Researcher: The target is a bacterial ArsR family transcriptional regulator: MTNEILSHPVDLAHPNCEEITLTQVLFALSDPSRLEIVRQLDDGPLEMARCHLSDPNVPKSTRSHLMKVLRESGVVWNKPNGRGRLLSLRREELDQRFPGLLDAVLNVAKG

The starting binder is a nanobody: QVQLVESGGGLVQAGGSLRLSCAASRYITDYKVMAWFRRAPGKEREFVAAIFVKREYPYYADSVKGRFTISRDHAKNTVSLQMNSLRPEDTAVYYCAIMLRRRTVTRPESYDYWGQGTRVTVSA

A model of the two together, with the target as the first chain:
Amino acid sequence: MTNEILSHPVDLAHPNCEEITLTQVLFALSDPSRLEIVRQLDDGPLEMARCHLSDPNVPKSTRSHLMKVLRESGVVWNKPNGRGRLLSLRREELDQRFPGLLDAVLNVAKG
Amino acid sequence: QVQLVESGGGLVQAGGSLRLSCAASRYITDYKVMAWFRRAPGKEREFVAAIFVKREYPYYADSVKGRFTISRDHAKNTVSLQMNSLRPEDTAVYYCAIMLRRRTVTRPESYDYWGQGTRVTVSA
């Protein structure tokens, strides 16, 4: 038994596509900090370490909670990438489940 | 004016390499993704590779991962596809495409502008 094959990065739980609900998505998008994260990911996948909030005083525990809500709602993939984690929007699934929703939120929220 | 111009196609033997280029018109400066698709005879267009232009983050179809590399020259507004370890199955017309607003990257319907295509032939 080789340790290299058995040494996997920790996979966090994500809802299946059919488990994603409108109210959970709307809740996830209803917070200014979570929306700020989602906007960064609209420009493509981003390493978690490089994802920043404009408020530098946000505690690590608050940042961790923001990421957990985004992951558990089905809005964001949070997957292993080397020694770190890669964040990306679940764009294909959100567009399939809720056509036009994410576009409407992101276009209006820029204002 | 020509919006997207592909170059670099040609005939190459299996195991060889080619580098494709796509130059976007300077009038197309505000876009999210630039991608390559390909079409083999009798088949539908198939996703090959994409780059999220702001993050410069590449994304590849499984069939080309590890063999193809997409990269961007921001100053020249060009995107390149370095194709190594070519196989006869890579024979196709390769198309460059641009997505203006974020949509599903792997679907041709997501893309707003398309090049004319450049032919790649890989002989056994």
């Amino acid at each position: 038994m080789t340790n290299e094959i058995l040494s996997h990065p920790v996979d966090l739980a994500h809802p299946n596509c059919e488990e994603i609900t409108l109210t959970q998505v709307l809740f996830a998008l209803s917070d200014p900090s979570r929306l700020e994260i989602v906007r960064q990911l609209d420009d493509g996948p981003l390493e978690m370490a490089r994802c920043h909030l404009s408020d530098p005083n946000v505690p690590k525990s608050t940042r961790s909670h923001l990421m957990k809500v985004l992951r558990e709602s089905g809005v964001v993939w949070n997957k292993p990438n080397g020694r770190g984690r890669l964040l990306s929007l679940r764009r294909e699934e959100l567009d399939q489940r809720f056509p036009g929703l994410l576009d409407a939120v992101l276009n209006v929220a820029k204002g | 004016q020509v919006q997207l111009v592909e170059s670099g196609g040609g005939l190459v033997q299996a195991g060889g390499s080619l580098r494709l280029s796509c130059a976007a018109s300077r009038y197309i400066t505000d876009y999210k993704v630039m991608a390559w698709f390909r079409r083999a005879p009798g088949k539908e267009r198939e996703f090959v590779a994409a780059i999220f232009v702001k993050r410069e983050y590449p994304y590849y179809a499984d069939s080309v991962k590890g063999r193809f590399t997409i990269s961007r020259d921001h100053a020249k507004n060009t995107v390149s596809l370095q194709m190594n370890s070519l196989r006869p199955e890579d024979t196709a017309v390769y198309y460059c495409a641009i997505m203006l607003r974020r949509r599903t990257v792997t679907r041709p319907e997501s893309y707003d502008y398309w090049g004319q295509g450049t032919r790649v032939t890989v002989s056994a």

Where do they meet?

Modeller: Numbering each chain sequentially, the binder's CDR1 and CDR2 meet the target around Asp42 and the Asp43 to Leu46 loop, while CDR3 reaches helical residues Asp42, Arg91 and Glu92. All structures and binding effects here are computed, not measured, and may be mistaken.

Researcher: Binder Lys54 forms a salt bridge with target Asp43, and binder Tyr57 rests on target Pro45 and Leu86. With only Lys54Phe + Tyr57His, would binding stay the same?

Modeller: No, it is predicted to decrease. No reliable pose emerges, but losing a charge pair and shrinking a packing ring may both matter.

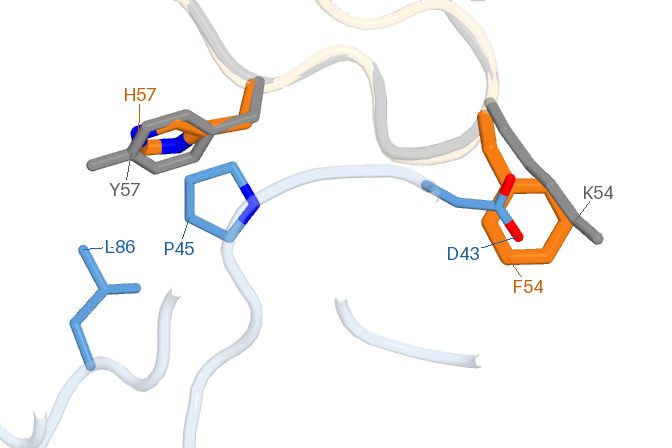
Lys54Phe + Tyr57His on the earlier pose, with old side chains gray, new ones orange, and target Asp43, Pro45 and Leu86 blue. Here and below, any dashes link polar atoms that lie close in one sampled model; the description keeps to bonds found in a majority of the models.

Researcher: Binder Arg55 lies along the target loop and hydrogen-bonds to the target's Gln40 backbone; binder Arg102 touches target Asp42 and Arg91. Does Arg55Gly + Arg102Gly impair binding?

Modeller: Yes, in the prediction. The pose is uncertain, though glycine at 55 cannot supply that side-chain hydrogen bond.

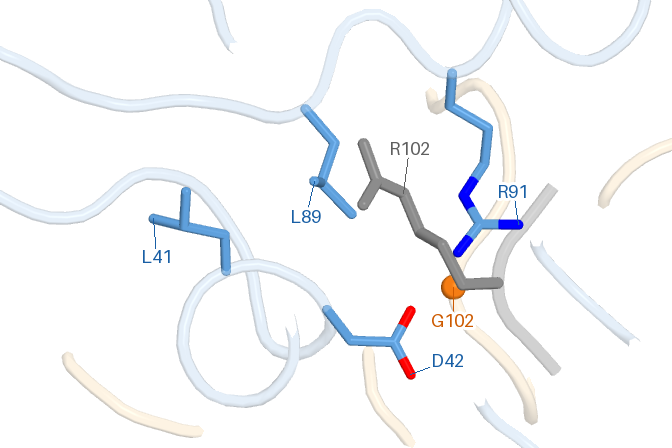
Arg102Gly beside target Asp42 and Arg91.

Researcher: Binder Phe52 covers target Asp43, Gly44 and Pro45. True or false: Phe52Tyr would favor binding.

Modeller: False; it is predicted to disfavor binding. With no dependable pose, I can only suggest that the added hydroxyl is costly to bury.

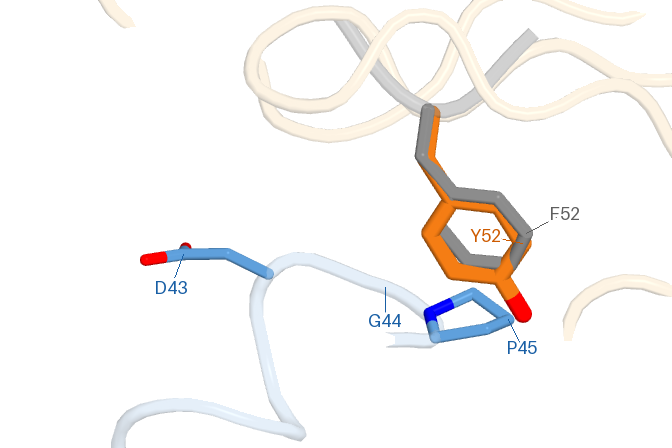
Phe52Tyr beside target Asp43, Gly44 and Pro45.

Researcher: Arg55Leu + Arg102Lys replaces the arginines touching the target's loop and Arg91. Would binding be unchanged?

Modeller: No, predicted binding falls, and the placement is unclear. Lysine keeps the charge, but leucine's side chain cannot hydrogen-bond, which may contribute.

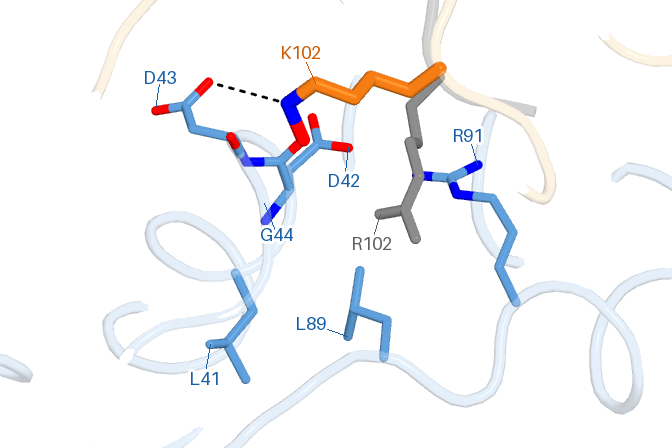
Arg102Lys beside target Asp42 and Arg91.

Researcher: Is binding impaired by Arg102Thr alone, at that contact with target Asp42 and Arg91?

Modeller: Not at all; predicted binding is enhanced, making this the current lead. Threonine keeps the packing and a backbone hydrogen bond to target Arg91. It adds a bond to the target's Asp42 backbone, probably the source of the gain.

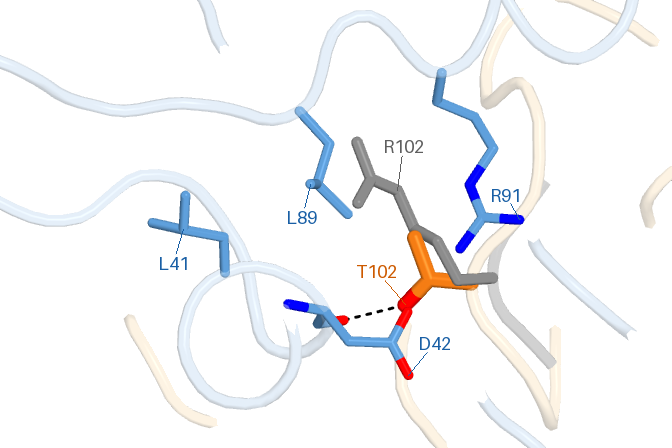
Arg102Thr beside target Asp42 and Arg91.

Researcher: Binder Lys32 pairs with target Asp43, and binder Arg55 still holds the loop. True or false: Lys32Glu + Arg55Val would favor binding.

Modeller: False; predicted binding drops sharply, with no settled pose. Glutamate probably repels the acidic patch, while valine forfeits a hydrogen bond.

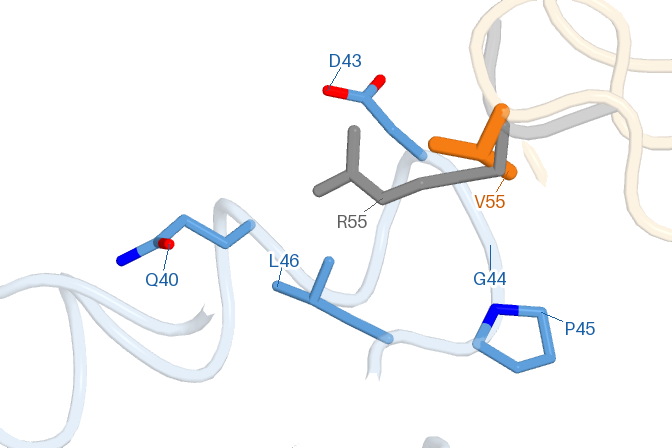
Arg55Val on the earlier pose, near target Gln40, Asp43 and Leu46.

Researcher: Phe52Leu + Arg55Ser changes two residues lying against target Asp43 and Gly44. Would binding hold steady?

Modeller: No, it is expected to fall steeply. The pose is unresolved, but smaller side chains plausibly leave the loop poorly covered.

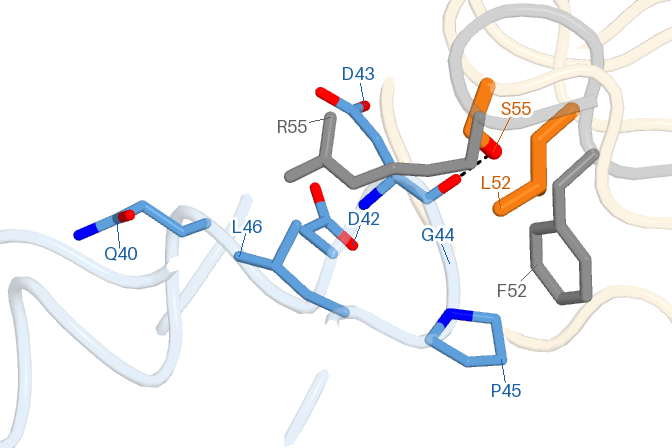
Phe52Leu + Arg55Ser beside target Gln40, Asp43, Gly44 and Pro45.

Researcher: Binder Arg55 and Thr102 bond to the target backbone at Gln40 and Asp42, respectively. Does Arg55Asn + Thr102Gly impair binding?

Modeller: No, modelled binding improves, and both substitutions carry forward. Asparagine bonds to the backbone of target Asp43, Gly44 and Pro45, and glycine keeps the backbone bond to target Arg91. Binder Lys32 regains a salt bridge with target Asp42. The short amide seems suited to the loop, though its effect isn't isolated.

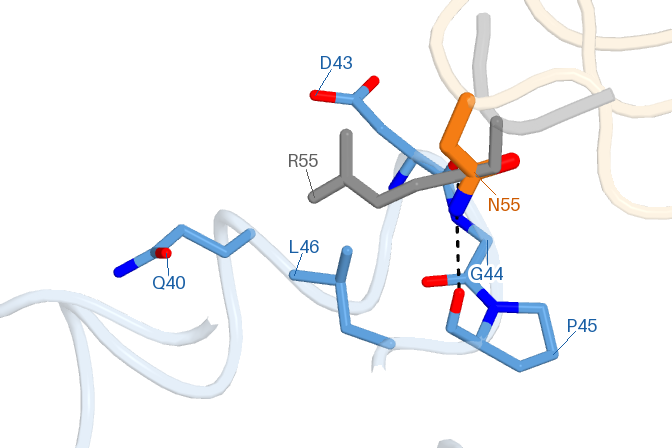
Arg55Asn beside target Asp43, Gly44 and Pro45.

Researcher: Binder Tyr57 touches target Pro45 and Leu86, and binder Thr104 touches target Glu92. True or false: Tyr57Arg + Thr104Tyr would favor binding.

Modeller: False; predicted binding is much weaker, without a trustworthy pose. Arginine may suit the nonpolar patch poorly, and tyrosine may crowd the helix.

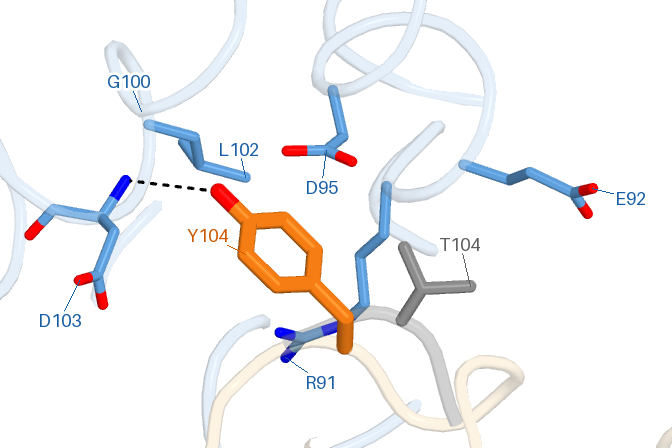
Thr104Tyr beside target Arg91, Glu92 and Asp95.

Researcher: Binder Arg103 only grazes target Arg91 and Asp95, and binder Val105 makes no lasting contact. With Arg103Leu + Val105Ile, would binding stay the same?

Modeller: No, it is predicted to increase, and this becomes the current lead. Both new residues pack against target Arg91. The leucine also bonds to it through its backbone and reaches target Leu102. Added nonpolar packing apparently outweighs losing two hydrogen bonds from binder Asn55 and the bridge from binder Lys32 to target Asp43.

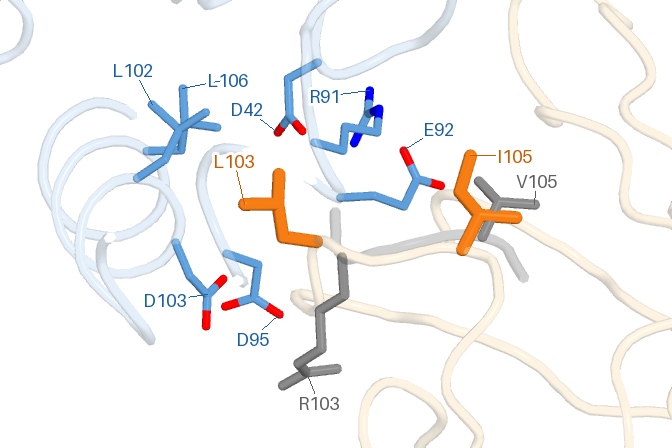
Arg103Leu + Val105Ile beside target Arg91, Asp95 and Leu102.

Researcher: Binder Phe52 now touches target Arg91 as well as the loop, while binder Thr106 brushes target Glu92. Does Phe52Arg + Thr106His impair binding?

Modeller: Yes, severely, by prediction. No clear pose results, but replacing a ring with a positive charge beside target Arg91 could be responsible.

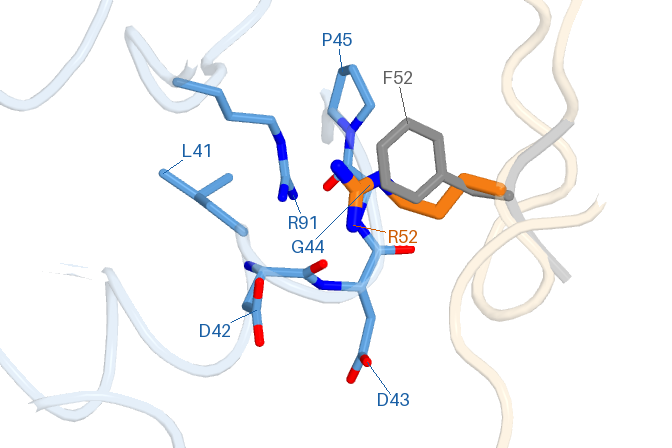
Phe52Arg on the earlier pose, near target Asp43, Pro45 and Arg91.

Researcher: True or false: Tyr57Phe, at the contact with target Pro45 and Leu86, would favor binding.

Modeller: False; predicted binding is about the same, so the current lead keeps tyrosine. Phenylalanine makes the same contacts, suggesting the hydroxyl adds little.

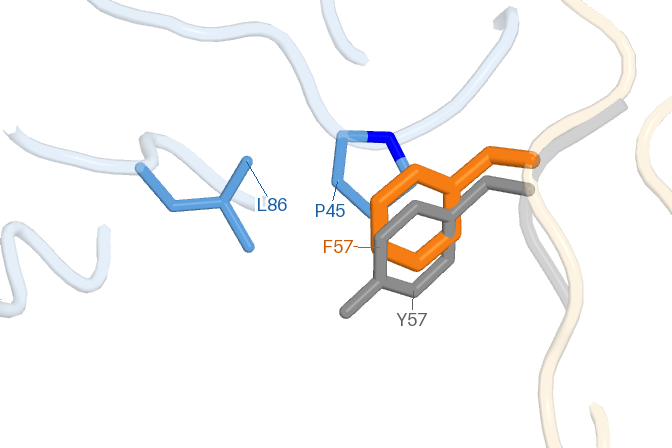
Tyr57Phe beside target Pro45 and Leu86.

Researcher: Binder Gly102 hardly reaches target Asp103, while binder Leu103 sits against target Arg91 and Leu102. Would Gly102Lys + Leu103Gln leave binding unchanged?

Modeller: No, a large decrease is predicted. The pose is indefinite; polar glutamine may spoil the packing, and lysine may be hard to accommodate.

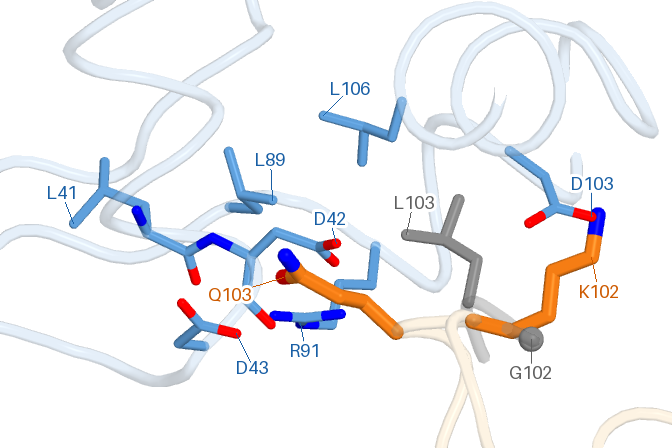
Gly102Lys + Leu103Gln on the earlier pose, near target Arg91 and Asp103.

Researcher: Binder Phe52 spans the target's loop and Arg91; binder Thr104 touches target Glu92 and hydrogen-bonds to Asp95. Is binding impaired by Phe52Trp + Thr104Leu?

Modeller: Not at all; computed binding strengthens, and both are kept. Tryptophan retains the ring's partners, and leucine lies across target Arg91, Glu92 and Asp95. Binder Asn55 trades its bond to target Pro45 for bonds to Gln40 and Asp43, while binder Lys54 loses its salt bridge. Either larger side chain could help by burying more surface.

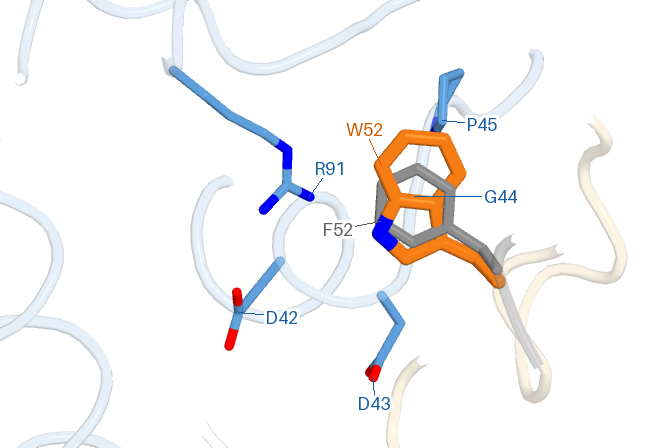
Phe52Trp beside target Asp43, Gly44, Pro45 and Arg91.

Researcher: Binder Asn55 now bonds to the backbone of target Gln40, Asp43 and Gly44. True or false: Asn55Tyr would favor binding.

Modeller: False; it is expected to weaken binding. Tyrosine preserves the packing but only the bond to target Gln40. The lost bonds probably outweigh binder Lys54's restored salt bridge.

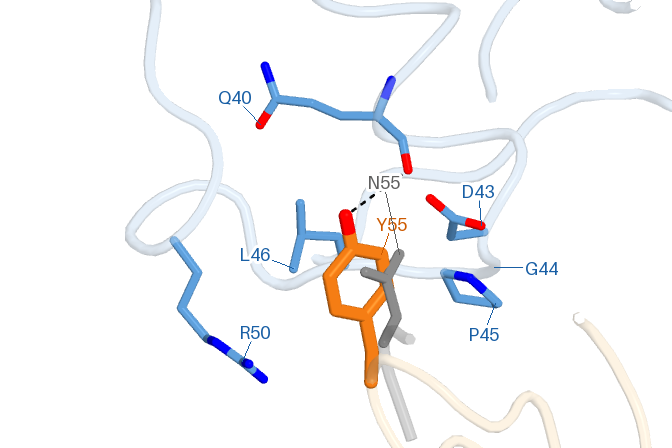
Asn55Tyr beside target Gln40, Asp43 and Gly44.

Researcher: Binder Leu104 covers target Arg91, Glu92 and Asp95. If Leu104His were the only difference, would binding remain the same?

Modeller: No, predicted binding falls greatly. Histidine hydrogen-bonds to target Glu92 but touches neither of the others, and binder Leu103 loses its backbone bond and its contact with target Leu102. Leucine at 104 may help seat its neighbor.

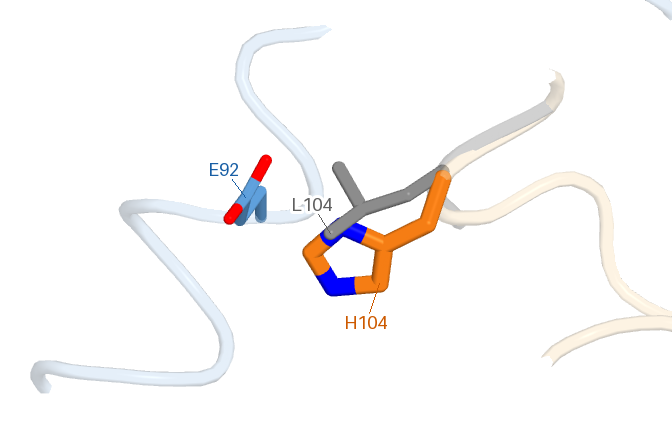
Leu104His near target Glu92, with the old binder laid onto the new pose.

Researcher: Binder Arg101 touches target Asn107, and binder Leu103 meets target Arg91 and Leu102. Does Arg101Tyr + Leu103Glu impair binding?

Modeller: Yes, heavily in the prediction, and the variant has no convincing pose. Burying a carboxylate in leucine's place is a plausible cause, though tyrosine may contribute.

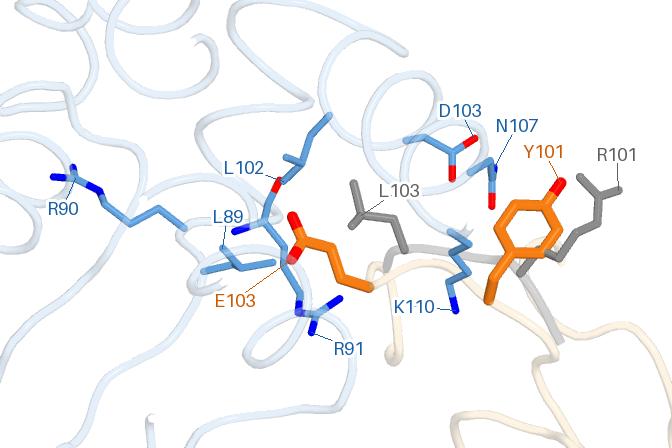
Arg101Tyr + Leu103Glu on the earlier pose, near target Arg91, Leu102 and Asn107.

Researcher: True or false: Leu103Gly alone, removing that side chain from target Arg91 and Leu102, would favor binding.

Modeller: False; modelled binding declines. Glycine only skims target Arg91, and binder Trp52 and Leu104 each lose a contact, suggesting the leucine supports the surrounding interface.

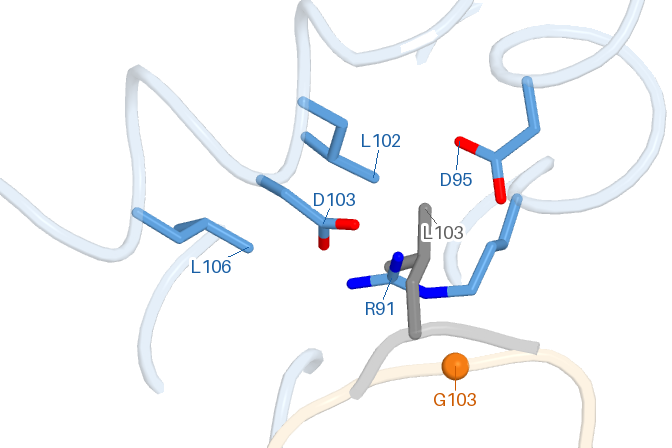
Leu103Gly beside target Arg91, Asp95 and Leu102.

Researcher: Binder Arg101 rests on target Asn107, and binder Leu104 on target Arg91, Glu92 and Asp95. Would binding be the same with Arg101Lys + Leu104Gly?

Modeller: No, it is predicted to be far weaker. Lysine keeps arginine's contact, whereas glycine scarcely reaches the helix, so the missing leucine is the likelier cause.

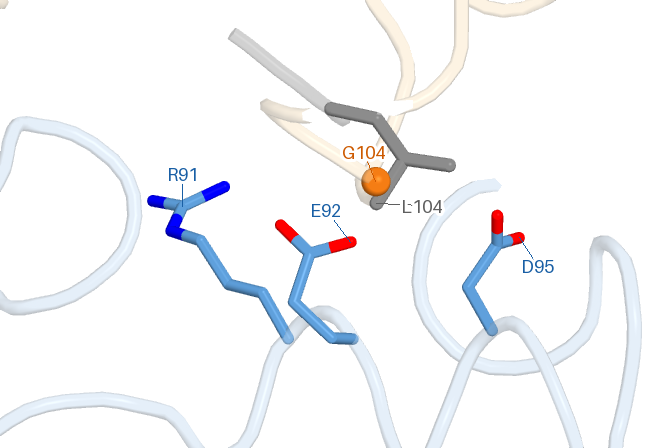
Leu104Gly beside target Arg91, Glu92 and Asp95.

Researcher: Which design is best overall?

Modeller: The one carrying Phe52Trp + Arg55Asn + Arg102Gly + Arg103Leu + Thr104Leu + Val105Ile: QVQLVESGGGLVQAGGSLRLSCAASRYITDYKVMAWFRRAPGKEREFVAAIWVKNEYPYYADSVKGRFTISRDHAKNTVSLQMNSLRPEDTAVYYCAIMLRGLLITRPESYDYWGQGTRVTVSA

It is predicted to bind far better than the start, with a confidently modelled interface.

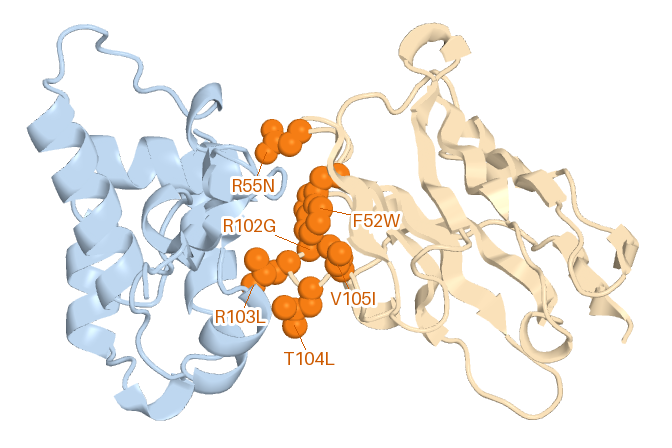
The final complex, with the target pale blue, the binder pale orange and side chains changed from the start as orange spheres.

Researcher: What does this target want from a binder?

Modeller: Along the target loop, the predictions favor an aromatic ring at binder position 52, tryptophan or phenylalanine rather than tyrosine, and asparagine at 55 to bond with the target backbone. Either tyrosine or phenylalanine serves at 57, over target Pro45 and Leu86. Binder Lys32 and Lys54 complement target Asp42 and Asp43, though neither lysine is changed in isolation.

On the helical side, they favor leucines at binder positions 103 and 104. Target Arg91, Glu92 and Asp95 are charged, yet their carbon portions, together with target Leu102, appear to offer a surface for nonpolar packing. Small residues suit binder position 102.

The predictions argue against glycine or polar replacements for those leucines and against giving up the hydrogen bonds at 55. Less certainly, since the evidence comes from paired substitutions, they disfavor an acid at 32 and arginine at 52 or 57.